The binder covers a patch of strands and loops on an L,D-transpeptidase catalytic domain-containing protein from Cohaesibacter. Tyrosine, proline and isoleucine side chains form a largely nonpolar surface there, bordered by a lysine and a cluster of arginines.

Target: MITIKKKPLSISQGHCITGSTVFACALGQTGQTAFKQEGDGATPLTHTRPLYGFYRPDRESKPRSTLPFIPISKSMGWCDAIDHPSYNRRVRLPFGASCEAMWRDDSLYDLVVVLDINITQRQKGRGSALFMHVAREGYKPTEGCIALAKQNLRLLLQVMTTNSRIQIIR

Starting binder: NGETPAEKEARLRVEFTAAIERLLDDGLYKNPAEIIARMDIDDPDDGELFMDVLQEVLDRHAAERAQQ

Co-folded model of the target and the binder:
């Protein structure tokens, strides 16, 4: 069991807990919500699982993990257009609807874990691109993702499997 | 006689489709991560194509189940 829990006196910082290990993490800029909506800036309160991951092959070796990883390409995007059939799915750029580029200039997507939040059972507008990824310096807030320092994310990936359970609680 | 990029893509689409269908026939359709793990893809362009094909095959199988 991996537990994501908000720090008591913080809106957007938390702890990622696995066994006896505790990692700092960044959470959504608006806090946490049980009623996730696209663009609300919040990390969802839910139970989920890791599906697979992505990595920057020019910056990272494929992570040491039983979780499978696919190298990011410069043409890889993730669709966040609520009304598009590809909502909350990987797409190829250029793309005719709103999407984010996965090949970023910063380090945020050097390692990415795709969480099963609104993916295998998808609902329009209930959130997209809810990943675990690399944190900004100082654990600055996310738009809803869970971000860890890169070194700590590497360590977490060594114990994470497709059977891992992730609970995101207050 | 070199293979063009378009000819390579067409060949890989056939190869990836066949491999994914074989894994689904073996009962690995519950979690796309099991299919991804079996393919062990290191080339980003091949990875993007594989992910395109994987989504296409899974969508087709979901549509077939919905019609049964």

The binder's helices 2 and 3 lie against target Y52, P68 and I70. The acidic loop between them meets target K62, while carboxylates on helix 3 pair with target R89, R90 and R92. All structures and binding effects here are computed, and would need experiments to confirm them. Each variant is built on and compared with the reference, the best design so far.

## Variant 1

Changing N to S at position 31 and D to N at position 45 has essentially no effect on predicted binding. Loop residue N31 only grazes target R49 and L51, and D45 in helix 3 grazes target S73, so there is probably little to lose. Neither replacement holds a contact, although binder F50 now rests on target I70. The starting design remains the reference.

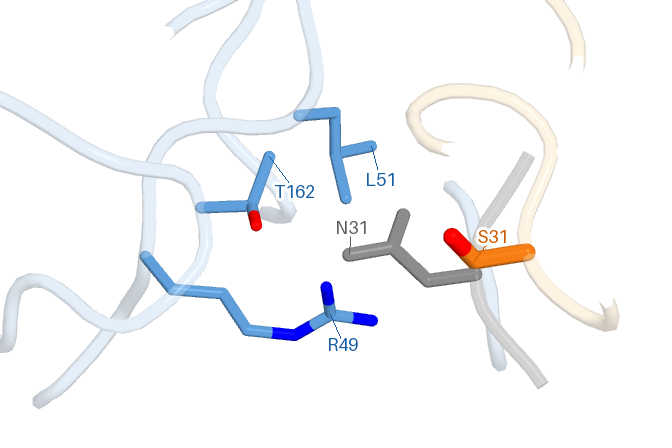
N to S at position 31, with the old side chain gray, the new one orange, and target R49, L51 and T162 blue. In every panel, a dashed line is a polar contact in that particular model; the discussion ignores those that don't recur across predictions.

## Variant 2

Following D to E at position 45 and M to R at position 51, predicted binding is reduced. In helix 3, M51 lies against target Y52, I70 and R90. The variant cannot be placed reliably, but arginine would plausibly be uncomfortable on a nonpolar patch beside another positive charge.

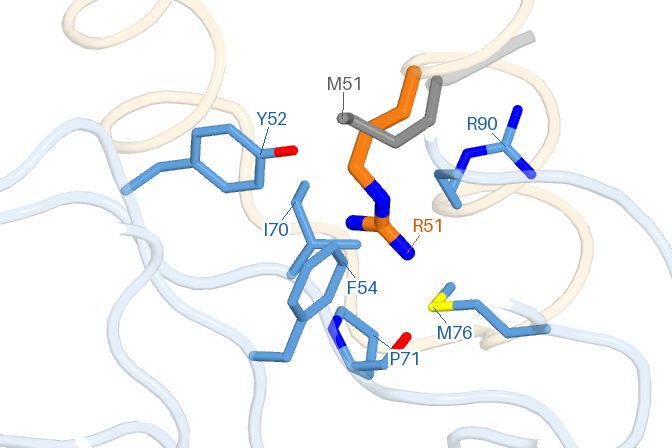
M to R at position 51, overlaid on the reference pose, with target Y52, I70 and R90.

## Variant 3

With E to L at position 48, the binder is predicted to associate far more readily than the reference. The helix 3 glutamate hydrogen-bonds to target S73 and S75 and forms salt bridges with R90 and R92. Leucine gives up those bonds and nestles against target S73, S75, M76 and R92, while binder I41 and F50 settle onto target I70. Nonpolar packing here seems worth more than charge pairing, perhaps because a carboxylate is costly to strip of water. This variant becomes the reference.

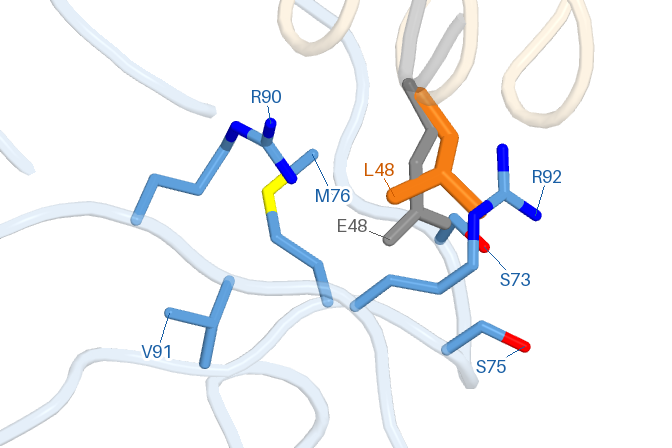
E to L at position 48, among target S73, S75, M76, R90 and R92.

## Variant 4

Next to the reference, the variant with N to K at position 31, D to Q at position 40 and L to R at position 48 is expected to bind far worse. No dependable pose emerges. Arginine would trade the leucine's packing for a positive charge near target R92, and glutamine cannot keep the loop's D40 salt bridge to target K62; either could contribute.

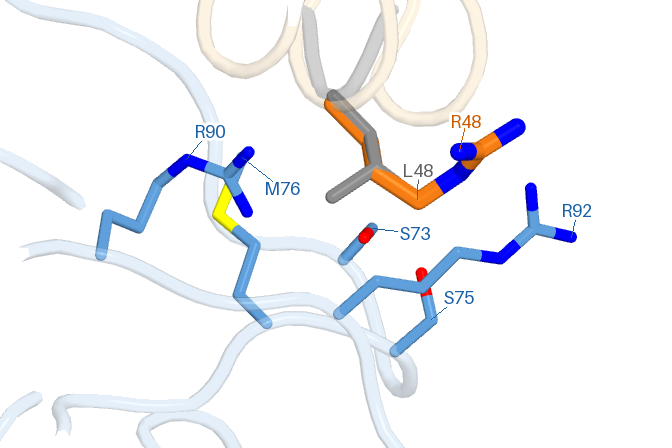
L to R at position 48, with target M76, R90 and R92.

## Variant 5

Combining N to E at position 31, I to K at position 41 and L to T at position 48 greatly weakens predicted binding. Loop residue I41 normally leans on target I70 while its backbone hydrogen-bonds to target K62. The new geometry is uncertain, but a charged lysine and a small, polar threonine probably replace the two nonpolar side chains poorly.

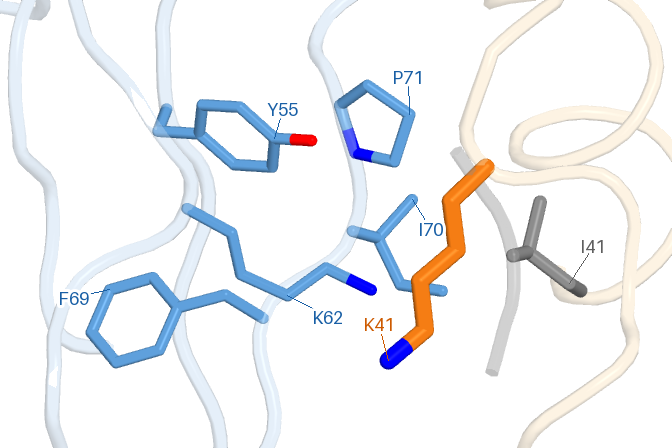
I to K at position 41, overlaid on the reference pose, with target K62 and I70.

## Variant 6

After G to W at position 47, M to E at position 51 and D to Q at position 59, all in helix 3, modelled binding is sharply reduced. Tryptophan reaches target I70 and P71, and glutamate pairs with target R90. However, the methionine's packing on target Y52 and I70 disappears, as does the D59 salt bridge to target R89. The binder shifts, and its D40 and I41 release target K62. The losses apparently outweigh the gains.

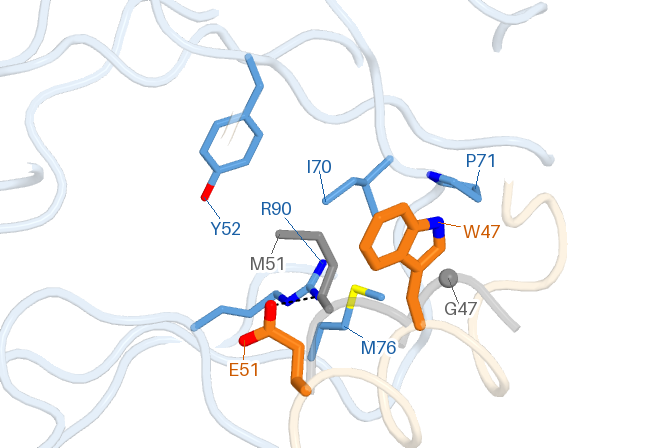
M to E at position 51 and G to W at position 47, with target Y52, I70, P71 and R90.

## Variant 7

A binder carrying N to H at position 31, D to I at position 42 and D to L at position 43 is predicted to associate far less readily. Histidine finds target R49 and D116 in a shifted pose, but the loop's D42 salt bridge to target K62 is gone. Helix 2 also loses contacts with target P68, I70 and T162, suggesting that the new position is a poorer fit.

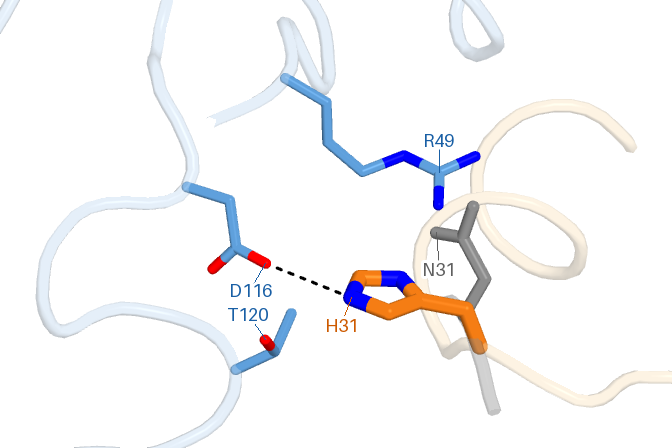
N to H at position 31, with the reference overlaid on the new pose beside target R49, D116 and T120.

## Variant 8

Compared with the reference, the variant with A to L at position 33 and I to D at position 41 binds far worse in the predictions, and its placement is unresolved. In helix 2, A33 sits against target P68 and T162, where leucine may be too large. Aspartate would meanwhile put a charge where isoleucine covers target I70.

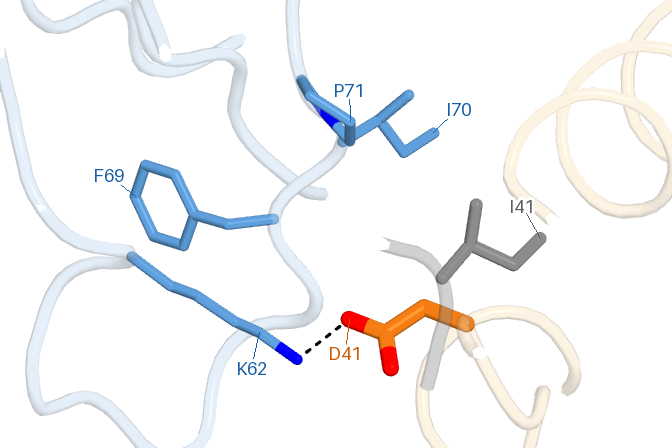
I to D at position 41, with target K62, F69, I70 and P71.

## Variant 9

Together, I to E at position 41, L to Y at position 49 and D to L at position 52 greatly weaken computed binding. Position 41 again becomes charged, and helix 3 loses the carboxylate that pairs with target R90 and R92. Without a trustworthy pose, neither effect can be separated from the added bulk at position 49.

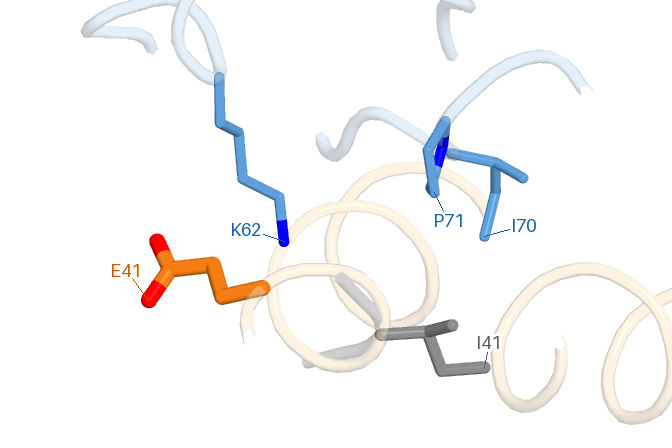
I to E at position 41, overlaid on the reference pose, with target K62, I70 and P71.

## Variant 10

Following D to E at position 42, predicted binding is reduced. Aspartate forms a salt bridge with target K62, whereas glutamate only brushes target Y55, K62 and P71. Binder R13 also approaches the like-charged target R92. Since the edit preserves charge, side-chain length seems to matter at this loop position.

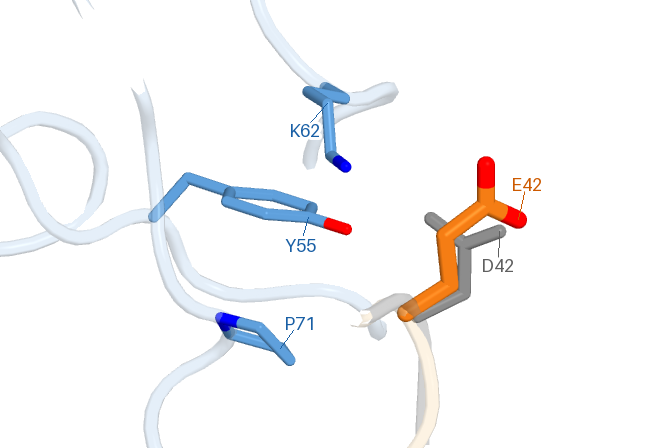
D to E at position 42, with target Y55, K62 and P71.

## Variant 11

With I to P at position 36 and D to W at position 40, the binder is expected to associate far less readily. Its I36 normally spans target Y52, P68 and I70. No clear pose is available, but proline probably distorts helix 2, and tryptophan cannot form the salt bridge to target K62.

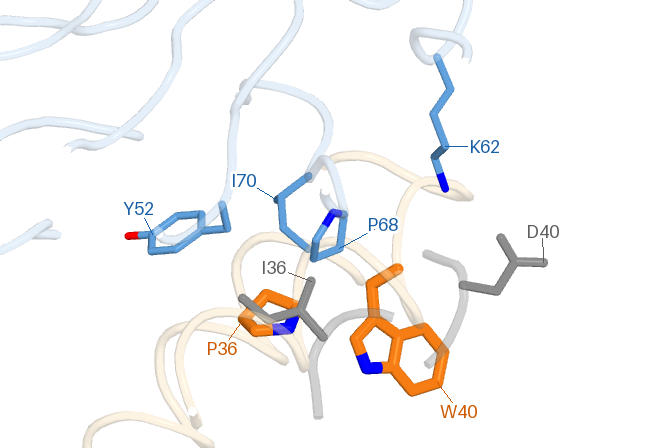
I to P at position 36 and D to W at position 40, overlaid on the reference pose, with target Y52, K62, P68 and I70.

## Variant 12

Next to the reference, the variant with A to T at position 33 and L to I at position 49 is predicted to bind far better. Threonine keeps the alanine's contacts with target P68 and T162, and adds both packing against target L51 and a hydrogen bond to its backbone. Position 49 only skims target R92 before and after. In helix 1, binder E9 gains a salt bridge to that arginine, though binder R13 brings a like charge close. The threonine hydroxyl is an attractive explanation, but neither edit is tested alone. Both pass into the new reference.

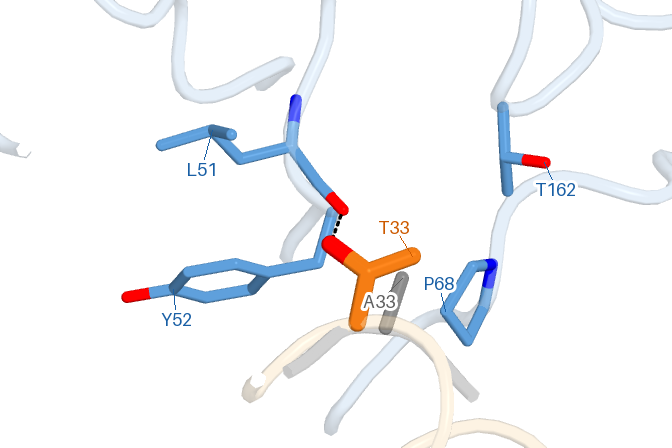
A to T at position 33, with target L51, Y52, P68 and T162.

## Variant 13

Changing I to T at position 36 and I to R at position 41 greatly weakens predicted binding. Both isoleucines touch target I70 in the reference. The variant docks differently, with threonine against target T66, L67 and P68 and arginine near the positive target R64. Losing that nonpolar pair probably undermines the original fit.

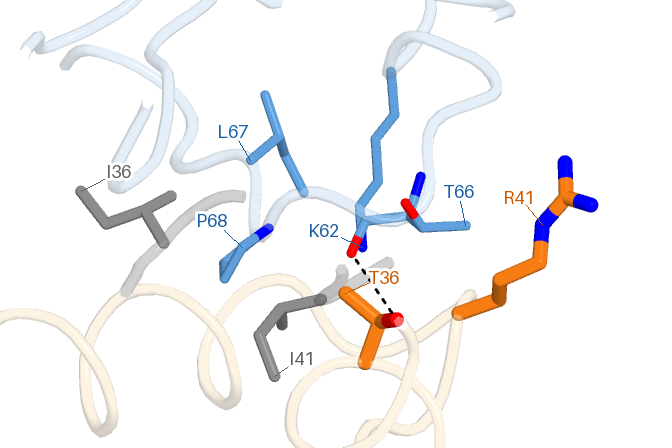
I to T at position 36 and I to R at position 41, with the reference overlaid on the new pose beside target K62, T66, L67 and P68.

## Variant 14

After D to L at position 43, P to M at position 44 and Q to P at position 55, computed binding is much reduced. At the start of helix 3, P44 fits against target P57, P71 and S73; neither M44 nor L43 finds a lasting partner. The new proline contacts target R89 and I119 but may strain the helix. The pose shifts, and binder T33 loses its hydrogen bond to target L51.

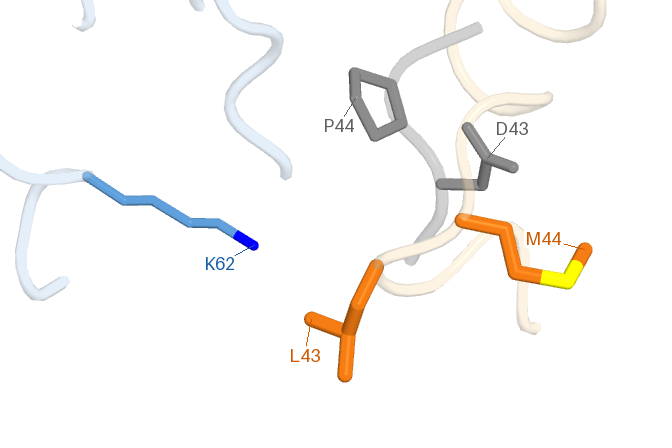
P to M at position 44 and D to L at position 43, with the reference overlaid on the new pose beside target K62.

## Variant 15

A binder with T to L at position 33, A to F at position 37 and I to F at position 41 is predicted to associate far less readily. Leucine cannot supply the threonine's hydrogen bond, and all three edits add bulk around target P68 and I70. Crowding is plausible, though there is no reliable structure to show it.

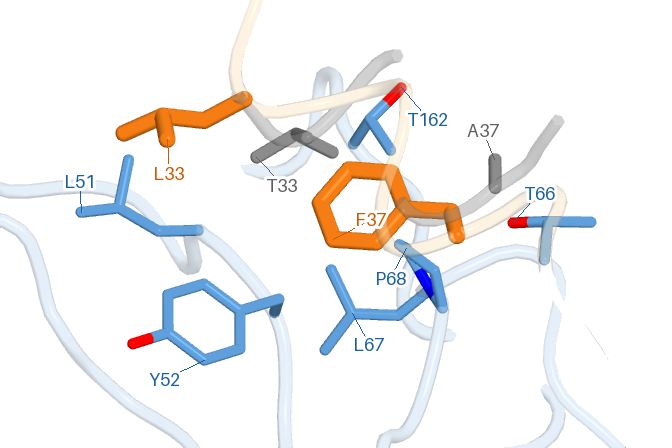
T to L at position 33 and A to F at position 37, overlaid on the reference pose, with target L51, P68 and T162.

## Variant 16

Against the reference, the variant with D to L at position 40 is expected to bind worse. The salt bridge to target K62 disappears, and leucine makes no stable contact in exchange. This isolated edit suggests that the lysine favors a polar partner here.

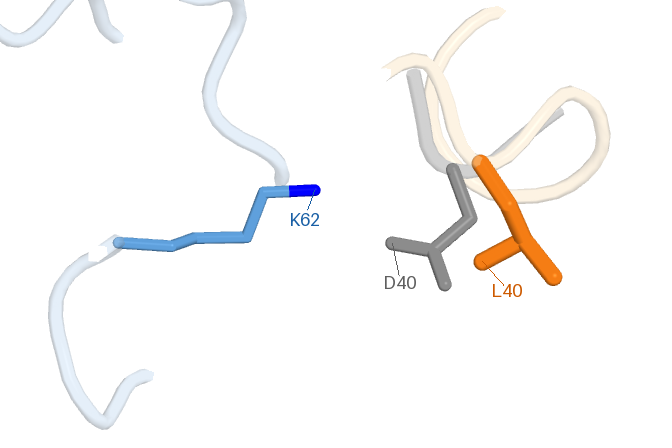
D to L at position 40, with target K62.

## Variant 17

Pairing D to F at position 42 with M to Y at position 51 greatly weakens modelled binding and leaves the pose uncertain. Phenylalanine removes a charge partner for target K62. A rigid tyrosine ring may also fit less easily than flexible methionine among target Y52, I70 and R90.

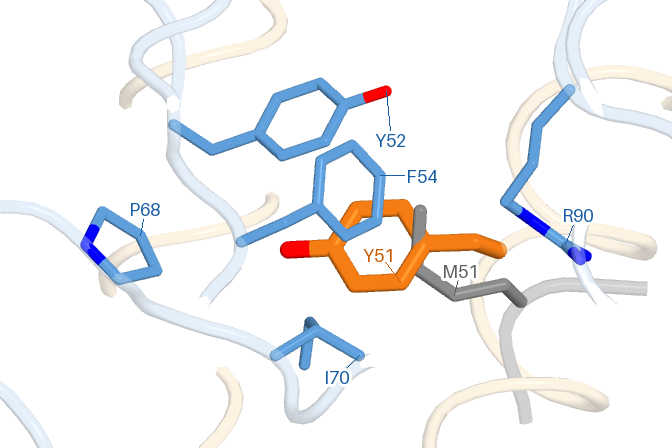
M to Y at position 51, with target Y52, F54, I70 and R90.

## Variant 18

Following E to D at position 21, P to A at position 32 and D to N at position 40, predicted binding is enhanced. Positions 21 and 32, in helices 1 and 2, have no persistent target contact before or after. Asparagine holds target K62 through a hydrogen bond in place of the salt bridge, and binder I41 stops packing on target I70. These contacts do not readily explain the gain. All three edits enter the reference.

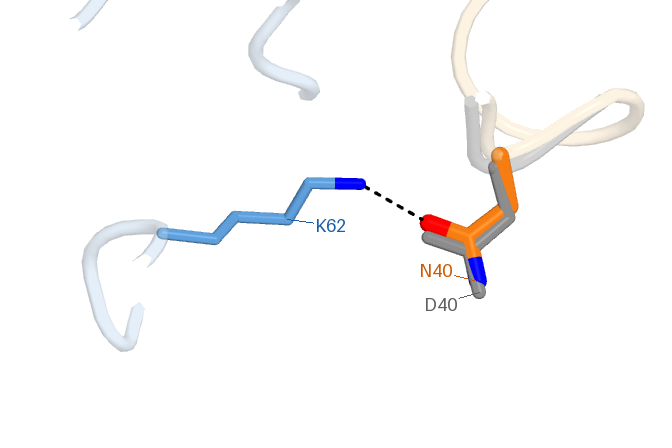
D to N at position 40, with target K62.

## Variant 19

With N to S at position 40 and F to Y at position 50, the binder is predicted to associate far less readily, and it cannot be positioned with confidence. Serine may be too short to reach target K62, while tyrosine adds a hydroxyl where F50, in helix 3, meets the nonpolar target I70.

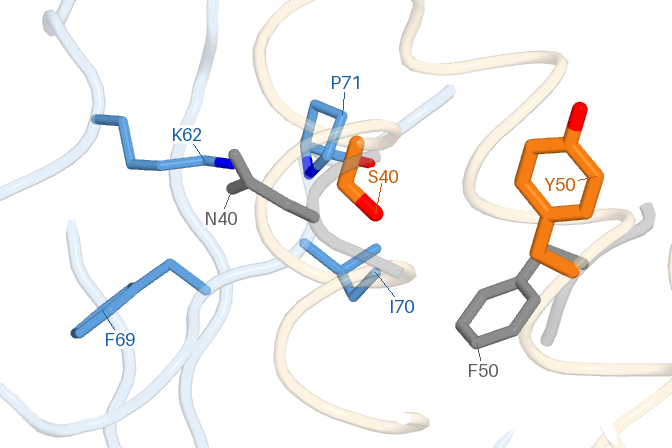
N to S at position 40 and F to Y at position 50, overlaid on the reference pose, with target K62 and I70.

## The final design

Variant 18 is the best overall and is predicted to bind far better than the start. It carries E to D at position 21, P to A at 32, A to T at 33, D to N at 40, E to L at 48 and L to I at 49.

Final binder: NGETPAEKEARLRVEFTAAIDRLLDDGLYKNATEIIARMNIDDPDDGLIFMDVLQEVLDRHAAERAQQ

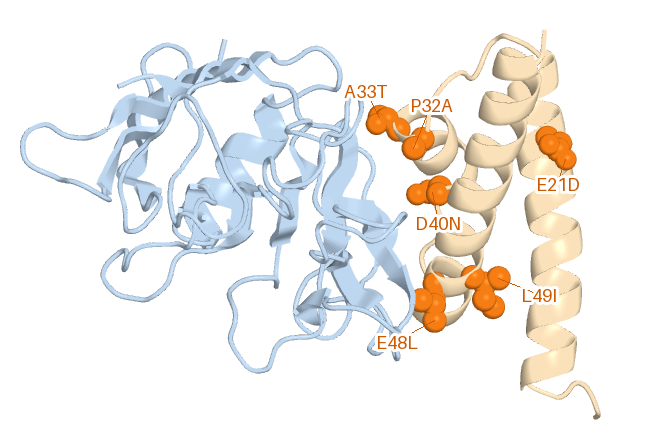
The whole final complex, with the target pale blue, the binder pale orange and side chains that differ from the start as orange spheres.

The predictions favor a nonpolar center, with binder I36, A37, F50 and M51 covering the patch formed by target Y52, P68 and I70, and binder P44 beside target P71. Leucine at position 48, reaching target M76, is the clearest single gain. At position 33, the favored design has a small side chain that can hydrogen-bond to the target backbone.

Around that center, they favor polar partners of the right length: asparagine or aspartate at position 40 and aspartate at 42 for target K62. Binder E9, D52 and D59 supply carboxylates to the target's arginines, although none is tested alone.

The predictions disfavor leucine at 40 and glutamate at 42. With less certainty, because the edits come in combination, they also argue against charge at 41 or 51, arginine at 48, bulk at 33 or 37, and new prolines within the contacting helices.